The target is an RNA pseudouridylate synthase from Mycoplasmatota.

Target sequence: MINFKAKKDDEGRILFKYLVKVCDNVPISRIERLFREKDIKVNNIRVSDKQYKVKEGDLISIYGLIETSKHIDNKANTNINFKVIYEDKNLLIIDKAPNIAMHSEENCLDDQVLKYLNFKKVSSFRPASIGRIDKKTSGLVVYAKNYKTLVEFENKQNKFDKIYQFVSDFDEDVLDITVRLKKDIKNEKMIVDNNFGVKAQTIFYKEGNRKFAKIITGKKHQIRATLAYLKTPILGDIKYGGKFAKRMYLHSYSIKFHDLSDDFKEYNEQVFICYPKW

Starting minibinder sequence: MTEKERFFEEMEEFRQKLARRGLAREFDLFWDKVKDKFNSLFEFFEHYGLLDLDDLYDYIRAKYY

Predicted complex (target, then binder):
Amino acid sequence: MINFKAKKDDEGRILFKYLVKVCDNVPISRIERLFREKDIKVNNIRVSDKQYKVKEGDLISIYGLIETSKHIDNKANTNINFKVIYEDKNLLIIDKAPNIAMHSEENCLDDQVLKYLNFKKVSSFRPASIGRIDKKTSGLVVYAKNYKTLVEFENKQNKFDKIYQFVSDFDEDVLDITVRLKKDIKNEKMIVDNNFGVKAQTIFYKEGNRKFAKIITGKKHQIRATLAYLKTPILGDIKYGGKFAKRMYLHSYSIKFHDLSDDFKEYNEQVFICYPKW
Amino acid sequence: MTEKERFFEEMEEFRQKLARRGLAREFDLFWDKVKDKFNSLFEFFEHYGLLDLDDLYDYIRAKYY
């Protein structure tokens, strides 16, 4: 019999996904069998419902398993290269440098954030970003520090006001434009196809010499593809026809939270701003 | 090498990248549902509307994490 005590970070995760993460060297088919054979208790009560939502302090007992998990923390050389904009118990909001991948590369942003938070594998949860910005894009990235925060913010992120700053030959005072974007899988980019694409709406505007894009929808490469369609691609955006430059001049400038529920209502109407370094 | 063999080889390499991110288990849940339905990465990406492996990462994490 193995016991797990759920932590605050685990709260809201369904029991099946919880066990998949905490029993990380047990085959998934064996985890499925635990439910079929009713070998699981939560607070000394048998639970066979995979969808049971784990709560902080739950005692989860599994019969017929011996301790099989060894945590080995093998962090590569990771150098933190971001600035903190805001942090509390639920969120970390940072300024990502350009040309830092979010995931899957050495010294990616995720690795830097795990080092910053001194992450230890003691729960089912690993800090994760709310959405993603492109490798070449700089600026605001929001990380969730617990599962309940991750789920709420991911489910509501289409309600948030997200504004980017960019450099291009675009020169209208204001333009509210909707295009239809479809994926060109062979060329690994988005293209405008107003007959078959999905709607993508962006409001472009200027404040003095600074140019901004407020995204109403959050489609992949929306700003880049839309500006290319307008024949004013972002400076340094080679994939979309931009002129060569030291970087792609696209920056996640501000985020304003909306429609958050329950324990997260106090974040509503808060605005976080990160200025580009150009 | 066949398209399917190339597809499976690319997915195995991708699994290793996800394992580094602590998402190997989520990949396994995904792969069990997908591995017999497609014959190439192109066919798979077209079906799910994905541009690249970074999109696939986002898809797997959003659905299985």
């Amino acid at each position: 019999m193995i016991n797990f005590k759920a932590k605050k970070d685990d709260e809201g995760r369904i029991l099946f996904k919880y066990l998949v993460k905490v029993c990380d060297n047990v085959p998934i088919s064996r985890i499925e069998r635990l439910f079929r054979e009713k070998d699981i208790k939560v607070n000394n009560i048998r639970v066979s419902d995979k969808q049971y939502k784990v709560k902080e302090g739950d005692l989860i007992s599994i019969y017929g398993l011996i301790e099989t998990s060894k945590h080995i923390d093998n962090k590569a050389n990771t150098n933190i290269n971001f600035k903190v904009i805001y942090e509390d118990k639920n969120l970390l909001i940072i300024d990502k440098a350009p040309n830092i991948a979010m995931h899957s590369e050495e010294n990616c942003l995720d690795d830097q954030v795990l080092k910053y938070l001194n992450f230890k594998k003691v729960s089912s949860f690993r800090p994760a970003s709310i959405g993603r910005i492109d490798k070449k894009t700089s600026g605001l990235v929001v990380y969730a520090k617990n599962y309940k925060t991750l789920v709420e913010f991911e489910n509501k992120q289409n309600k948030f006001d997200k504004i980017y700053q960019f450099v291009s030959d675009f020169d209208e005072d204001v333009l509210d434009i909707t295009v239809r974007l479809k994926k060109d899988i062979k060329n690994e980019k988005m293209i405008v196809d107003n007959n078959f694409g999905v709607k993508a709406q962006t409001i472009f505007y200027k404040e003095g010499n600074r140019k901004f894009a407020k995204i109403i929808t959050g489609k992949k490469h929306q700003i880049r593809a839309t500006l290319a369609y307008l024949k004013t691609p972002i400076l340094g955006d080679i994939k979309y026809g931009g002129k060569f430059a030291k970087r792609m001049y696209l920056h996640s400038y501000s985020i304003k939270f909306h429609d958050l529920s329950d324990d997260f209502k106090e974040y509503n109407e808060q605005v976080f701003i990160c200025y580009p370094k150009w | 090498m066949t398209e399917k063999e190339r597809f499976f080889e690319e997915m195995e390499e991708f699994r290793q990248k996800l394992a580094r991110r602590g998402l190997a288990r989520e990949f396994d849940l995904f792969w069990d549902k997908v591995k017999d339905k497609f014959n190439s990465l192109f066919e798979f990406f077209e079906h799910y509307g994905l541009l690249d492996l970074d999109d696939l990462y986002d898809y797997i994490r959003a659905k299985y994490y």

All structures and binding outcomes below are computed predictions, not measurements.

## Design 1: p.Leu51Asp

The starting binder is the first parent. Its loop residue Leu51, here changed to aspartate, rests against target Glu188, Lys189, Met190 and Lys220. For this binder, the mutation is predicted to be roughly binding-neutral, and it is not kept. Asp51 has no lasting target partner, suggesting that the leucine's packing is dispensable.

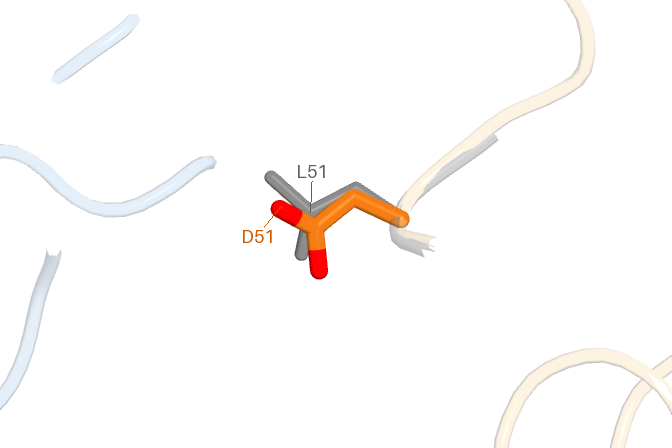
Close-up of p.Leu51Asp with the parent overlaid on the new pose (old side chain gray, new orange); target residues, elsewhere blue, are too distant to appear. These views use one predicted model apiece and draw its polar contacts as dashes; only those that persist from model to model count as bonds in the text.

## Design 2: p.Arg25Ile and p.Asp58Leu

Arg25, in binder helix 2, hydrogen-bonds to the backbone of target Val20, Cys23 and Val26 and lies against Val20 and Asp24. Asp58, in binder helix 4, touches target Arg132 and forms a salt bridge with it. If the binder undergoes both mutations, its complex is expected to form far less readily, so the parent stays. The variant cannot be placed reliably on the target, and this design alone cannot apportion the loss.

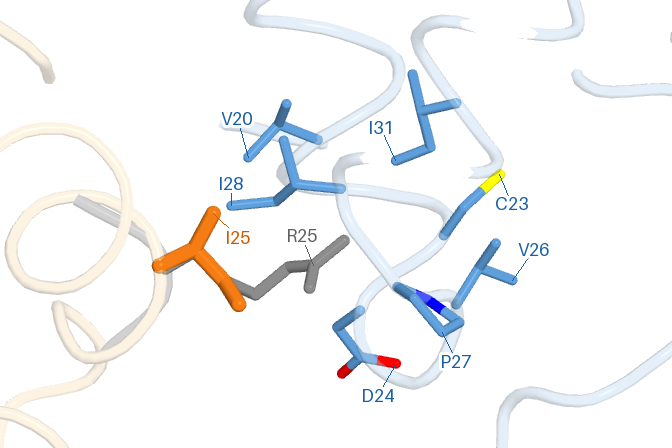
Mutation p.Arg25Ile, overlaid on the parent's pose, with target Val20, Cys23, Asp24 and Val26.

## Design 3: p.Arg25Trp

Tryptophan replaces the binder arginine that bonds to the backbone of target Val20, Cys23 and Val26. Grafting this mutation onto the parent greatly loosens its modelled grip, and it is dropped. No dependable binding mode emerges. A rigid indole with a single hydrogen-bond donor probably cannot replace a guanidinium group that reaches several carbonyls at once.

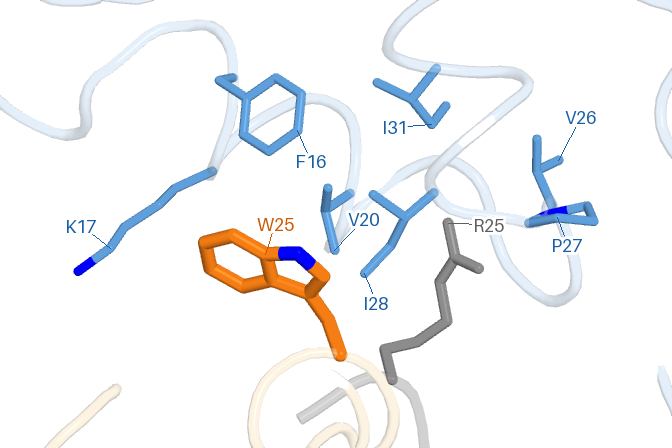
Mutation p.Arg25Trp with target Phe16, Val20, Val26 and Ile28.

## Design 4: p.Asp55Asn

This mutation neutralizes Asp55 in binder helix 4, which forms salt bridges with target Arg132, Lys183 and Lys220. It has little effect on predicted binding, and the parent is retained. Asn55 makes no persistent contact, while binder Arg20 and Arg21 approach the like charges of target Lys75 and Arg132, respectively. The contacts do not explain why this is tolerated.

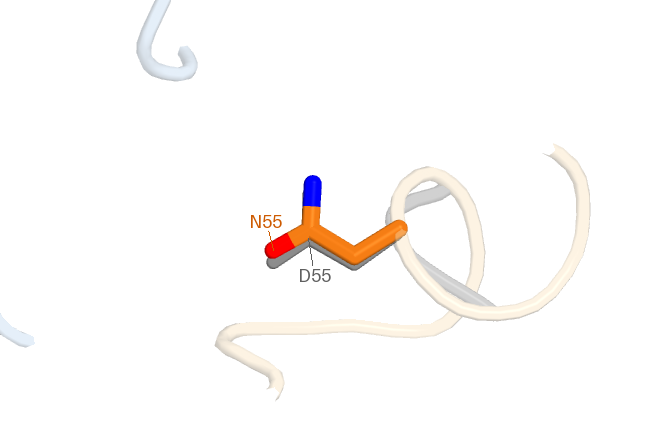
Mutation p.Asp55Asn with the parent overlaid on the new pose and no target residue within drawing range.

## Design 5: p.Arg25Ile

Isoleucine again replaces binder Arg25, the partner of the target backbone from Val20 to Val26, now with binder Asp58 intact. With this mutation, the complex is predicted to form much less readily, and the parent stands. The binder's placement is uncertain. This change alone could account for design 2, leaving the effect of p.Asp58Leu unknown. Both isoleucine and tryptophan fare poorly, which points to arginine's hydrogen bonding as the likely requirement.

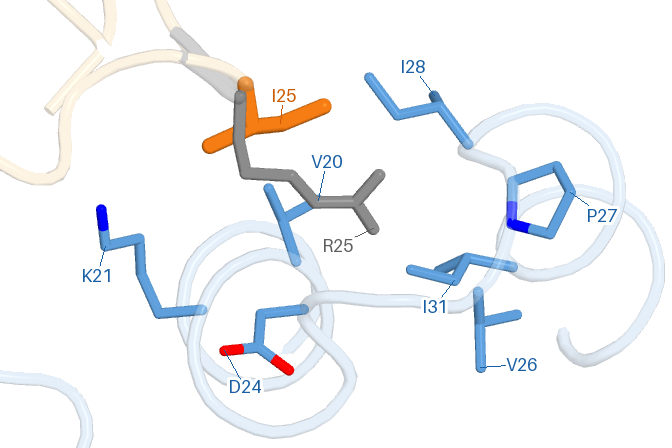
Mutation p.Arg25Ile, overlaid on the parent's pose, with target Val20, Lys21, Asp24 and Val26.

## Design 6: p.Gly22Gln

Gly22, in the loop between binder helices 1 and 2, hydrogen-bonds through its backbone to target Lys21. Introducing glutamine loosens the parent's predicted grip, so glycine stays. The variant has no trustworthy modelled position. The turn may need backbone angles that favor glycine, or may lack room for a side chain.

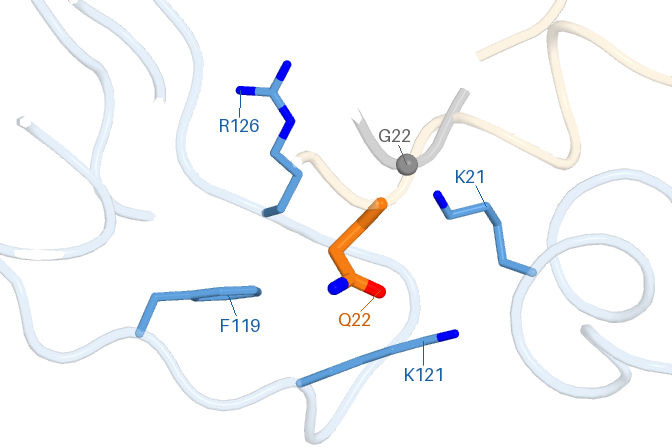
Mutation p.Gly22Gln with target Lys21, Phe119, Lys121 and Arg126.

## Design 7: p.Glu26Trp

Glu26, in binder helix 2, lies along target Lys21 and pairs with its charge. For this binder, tryptophan here severely hinders predicted binding and is not adopted. The complex cannot be modelled with confidence. Loss of the salt bridge, the added bulk, or both may be responsible.

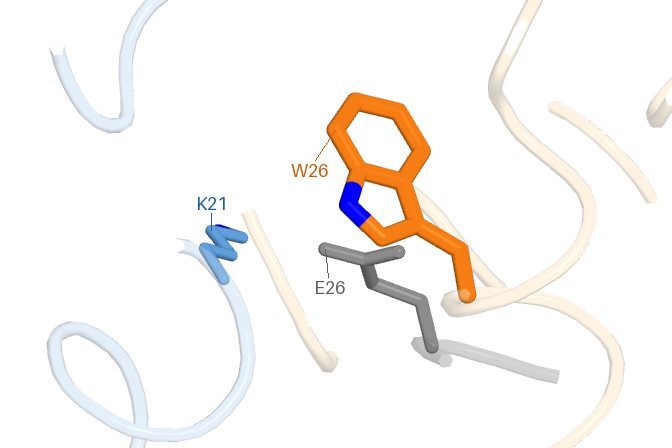
Mutation p.Glu26Trp with target Lys21.

## Design 8: p.Asp58Tyr

Tyrosine replaces binder Asp58, a salt-bridge partner of target Arg132. If the binder undergoes this mutation, its complex is expected to form more readily, and the variant becomes the parent. Tyr58 sits against target His103 and Arg132. Binder Asp54 gains hydrogen bonds to both and a salt bridge to Arg132, while binder Arg20 loses its backbone bond to target Arg126. The ring plausibly offers histidine and arginine a broad packing surface while Asp54 takes over the charge pairing.

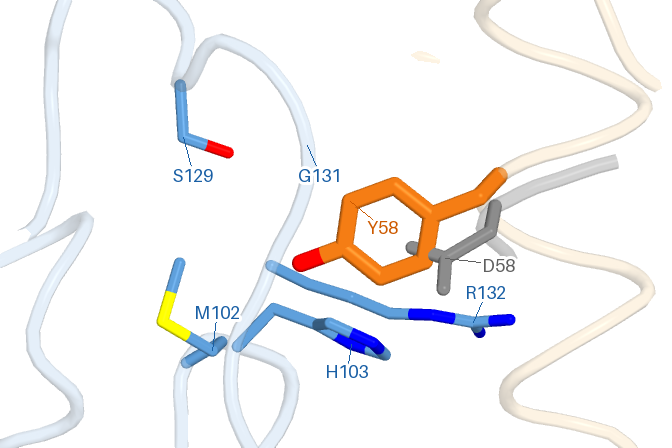
Mutation p.Asp58Tyr with target Met102, His103 and Arg132.

## Design 9: p.Tyr65Phe

This mutation removes the hydroxyl of the binder's C-terminal Tyr65. That residue nestles among target Arg13, Lys21, Phe125 and Leu150, hydrogen-bonding through its side chain to Arg13 and the Arg126 backbone, and through its own backbone to Arg13 and Tyr147. Grafting phenylalanine onto the parent weakens its computed hold, so tyrosine is retained. Phe65 keeps only the Leu150 contact and adds a backbone bond to target Lys17, while binder Arg25 now touches target Ile28. The hydroxyl probably holds the ring in place.

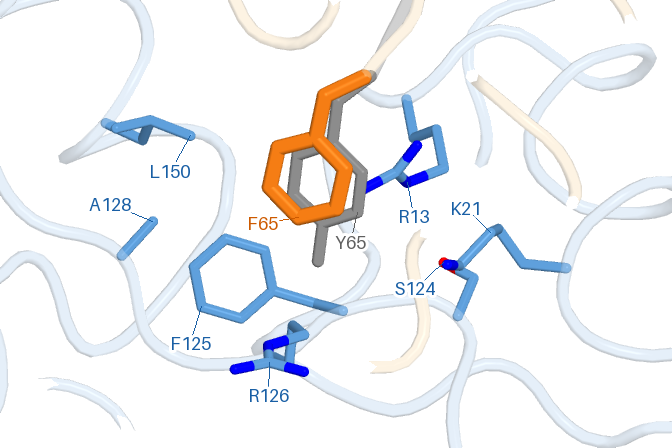
Mutation p.Tyr65Phe with target Arg13, Lys21, Phe125, Arg126 and Leu150.

## Design 10: p.Phe45Lys

Phe45, in binder helix 3, leans on target Ile185. For this binder, lysine here is predicted to be about binding-neutral, and the parent is unchanged. Lys45 also touches Ile185, so its aliphatic stem apparently substitutes for the ring.

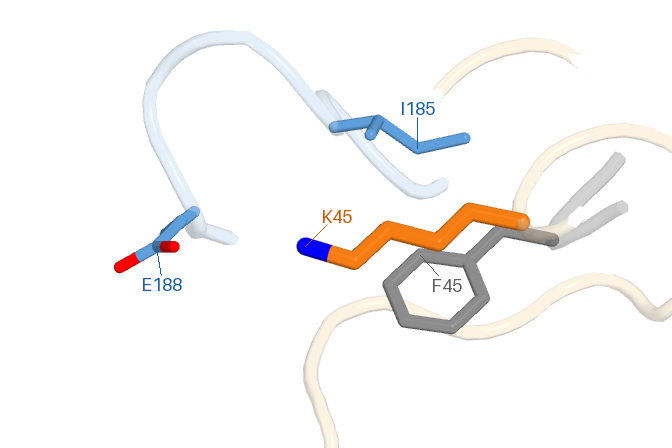
Mutation p.Phe45Lys with target Ile185 and Glu188.

## Design 11: p.Arg21Ser

Arg21, in binder helix 1, touches target Ser104, bonds to the Glu105 backbone and pairs with Asp111, while its own backbone bonds to target Arg126. With serine here, the complex is predicted to form more readily, and this design becomes the parent. Ser21 keeps only the Arg126 bond, and binder Arg20 regains its backbone bond to that residue. The smaller, neutral side chain may ease crowding or repulsion, letting the helix end settle.

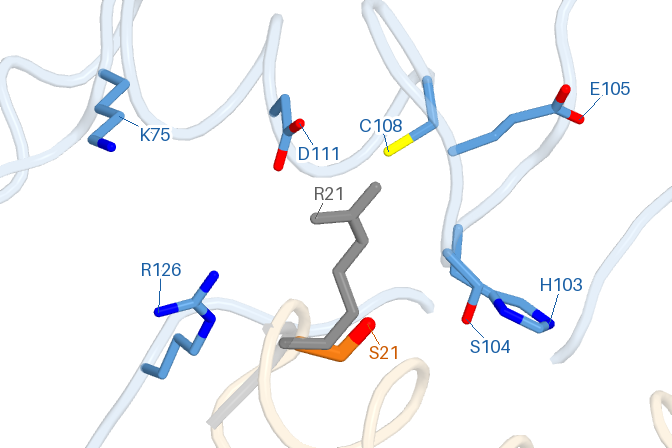
Mutation p.Arg21Ser with target Ser104, Glu105, Asp111 and Arg126.

## Design 12: p.Leu51Val

Valine shortens binder Leu51, which in this parent contacts target Lys183, Glu188, Lys189, Met190 and Lys220. Grafting it onto the parent leaves the modelled grip essentially unchanged, and it is not carried forward. Val51 no longer reaches Lys189 or Met190. As in design 1, packing here seems to contribute little.

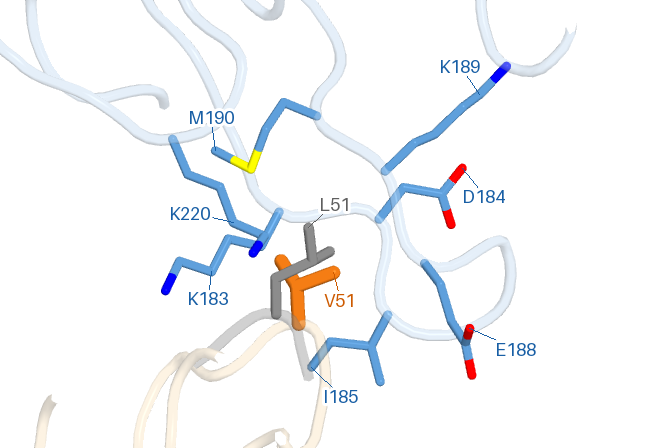
Mutation p.Leu51Val with target Lys183, Glu188, Lys189, Met190 and Lys220.

## Design 13: p.Gln16Lys and p.Phe45Lys

Lysines replace binder Gln16, in helix 1 with no stable target partner, and Phe45, which touches target Ile185. For this binder, the pair helps predicted binding, and both mutations are kept. Lys16 likewise lacks a steady partner, whereas Lys45 retains the Ile185 contact and adds a salt bridge to target Glu188. That bridge may contribute, but p.Phe45Lys alone is about neutral on an earlier parent and p.Gln16Lys is untested alone, so neither can be credited separately.

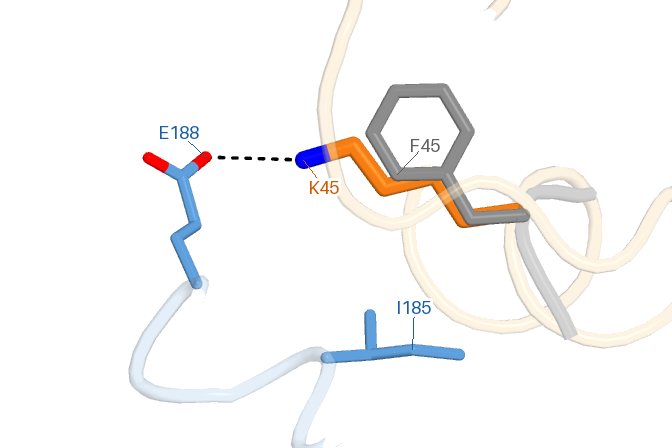
Mutation p.Phe45Lys beside target Ile185 and Glu188.

## Design 14: p.Leu29Lys and p.Leu51Glu

Leu29, in binder helix 2, rests on target Phe16 and Ile28, and binder Leu51 contacts target Lys183, Glu188 to Met190, and Lys220. If the binder undergoes both mutations, its complex is expected to form less readily, and neither is kept. Lys29 trades its hydrophobic contacts for a salt bridge to target Glu32. Glu51 retains some packing, bonds to the target Lys189 backbone and pairs with Lys220. Because position 51 tolerates aspartate and valine, losing Leu29 is the likelier cause, although no design isolates it.

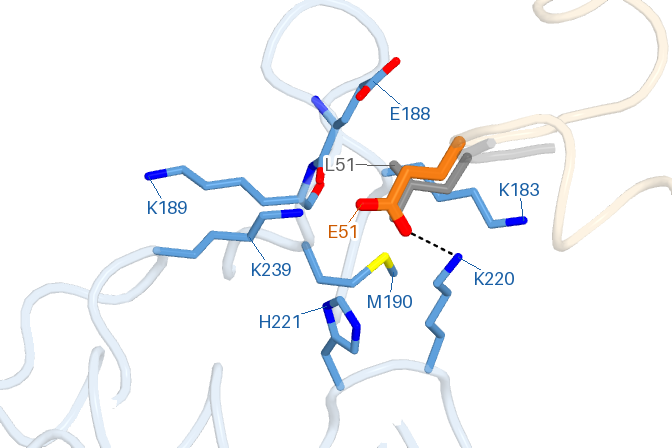
Mutation p.Leu51Glu with target Lys183, Glu188, Lys189, Met190 and Lys220.

## What the predictions favor

Design 13 is the best overall. It carries p.Gln16Lys, p.Arg21Ser, p.Phe45Lys and p.Asp58Tyr, has a confidently modelled interface, and is predicted to bind far better than the starting binder.

Final sequence: MTEKERFFEEMEEFRKKLARSGLAREFDLFWDKVKDKFNSLFEFKEHYGLLDLDDLYYYIRAKYY

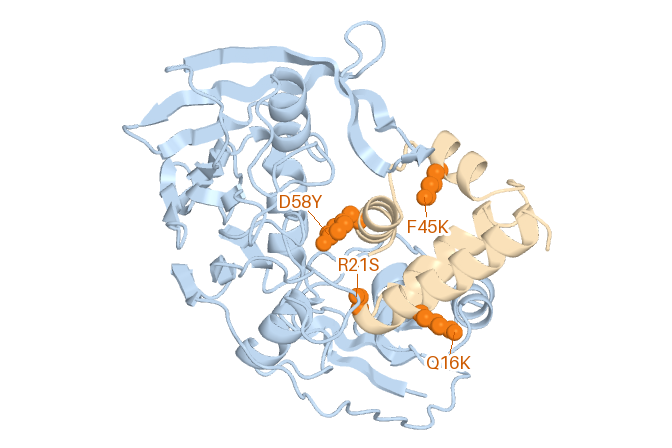
The final complex, with the target pale blue, the binder pale orange and side chains that differ from the start as orange spheres.

The predictions favor a binder that engages the target's Arg13 to Ile28 region through Gly22 in the turn, Arg25 donating hydrogen bonds to the target backbone, acidic Glu26 against target Lys21 and, less certainly, hydrophobic Leu29. Binder Tyr65, with its hydroxyl, links that region to target Arg126. They also favor tyrosine at binder position 58 against target His103 and Arg132, a small serine over arginine at 21, and lysines at 16 and 45 together.

Binder positions 51 and 55 tolerate the single mutations tried, so extensive contacts need not signal importance. The changes to avoid are hydrophobic replacements of Arg25, tryptophan at 26, glutamine at 22, removal of the Tyr65 hydroxyl and, probably, lysine at 29.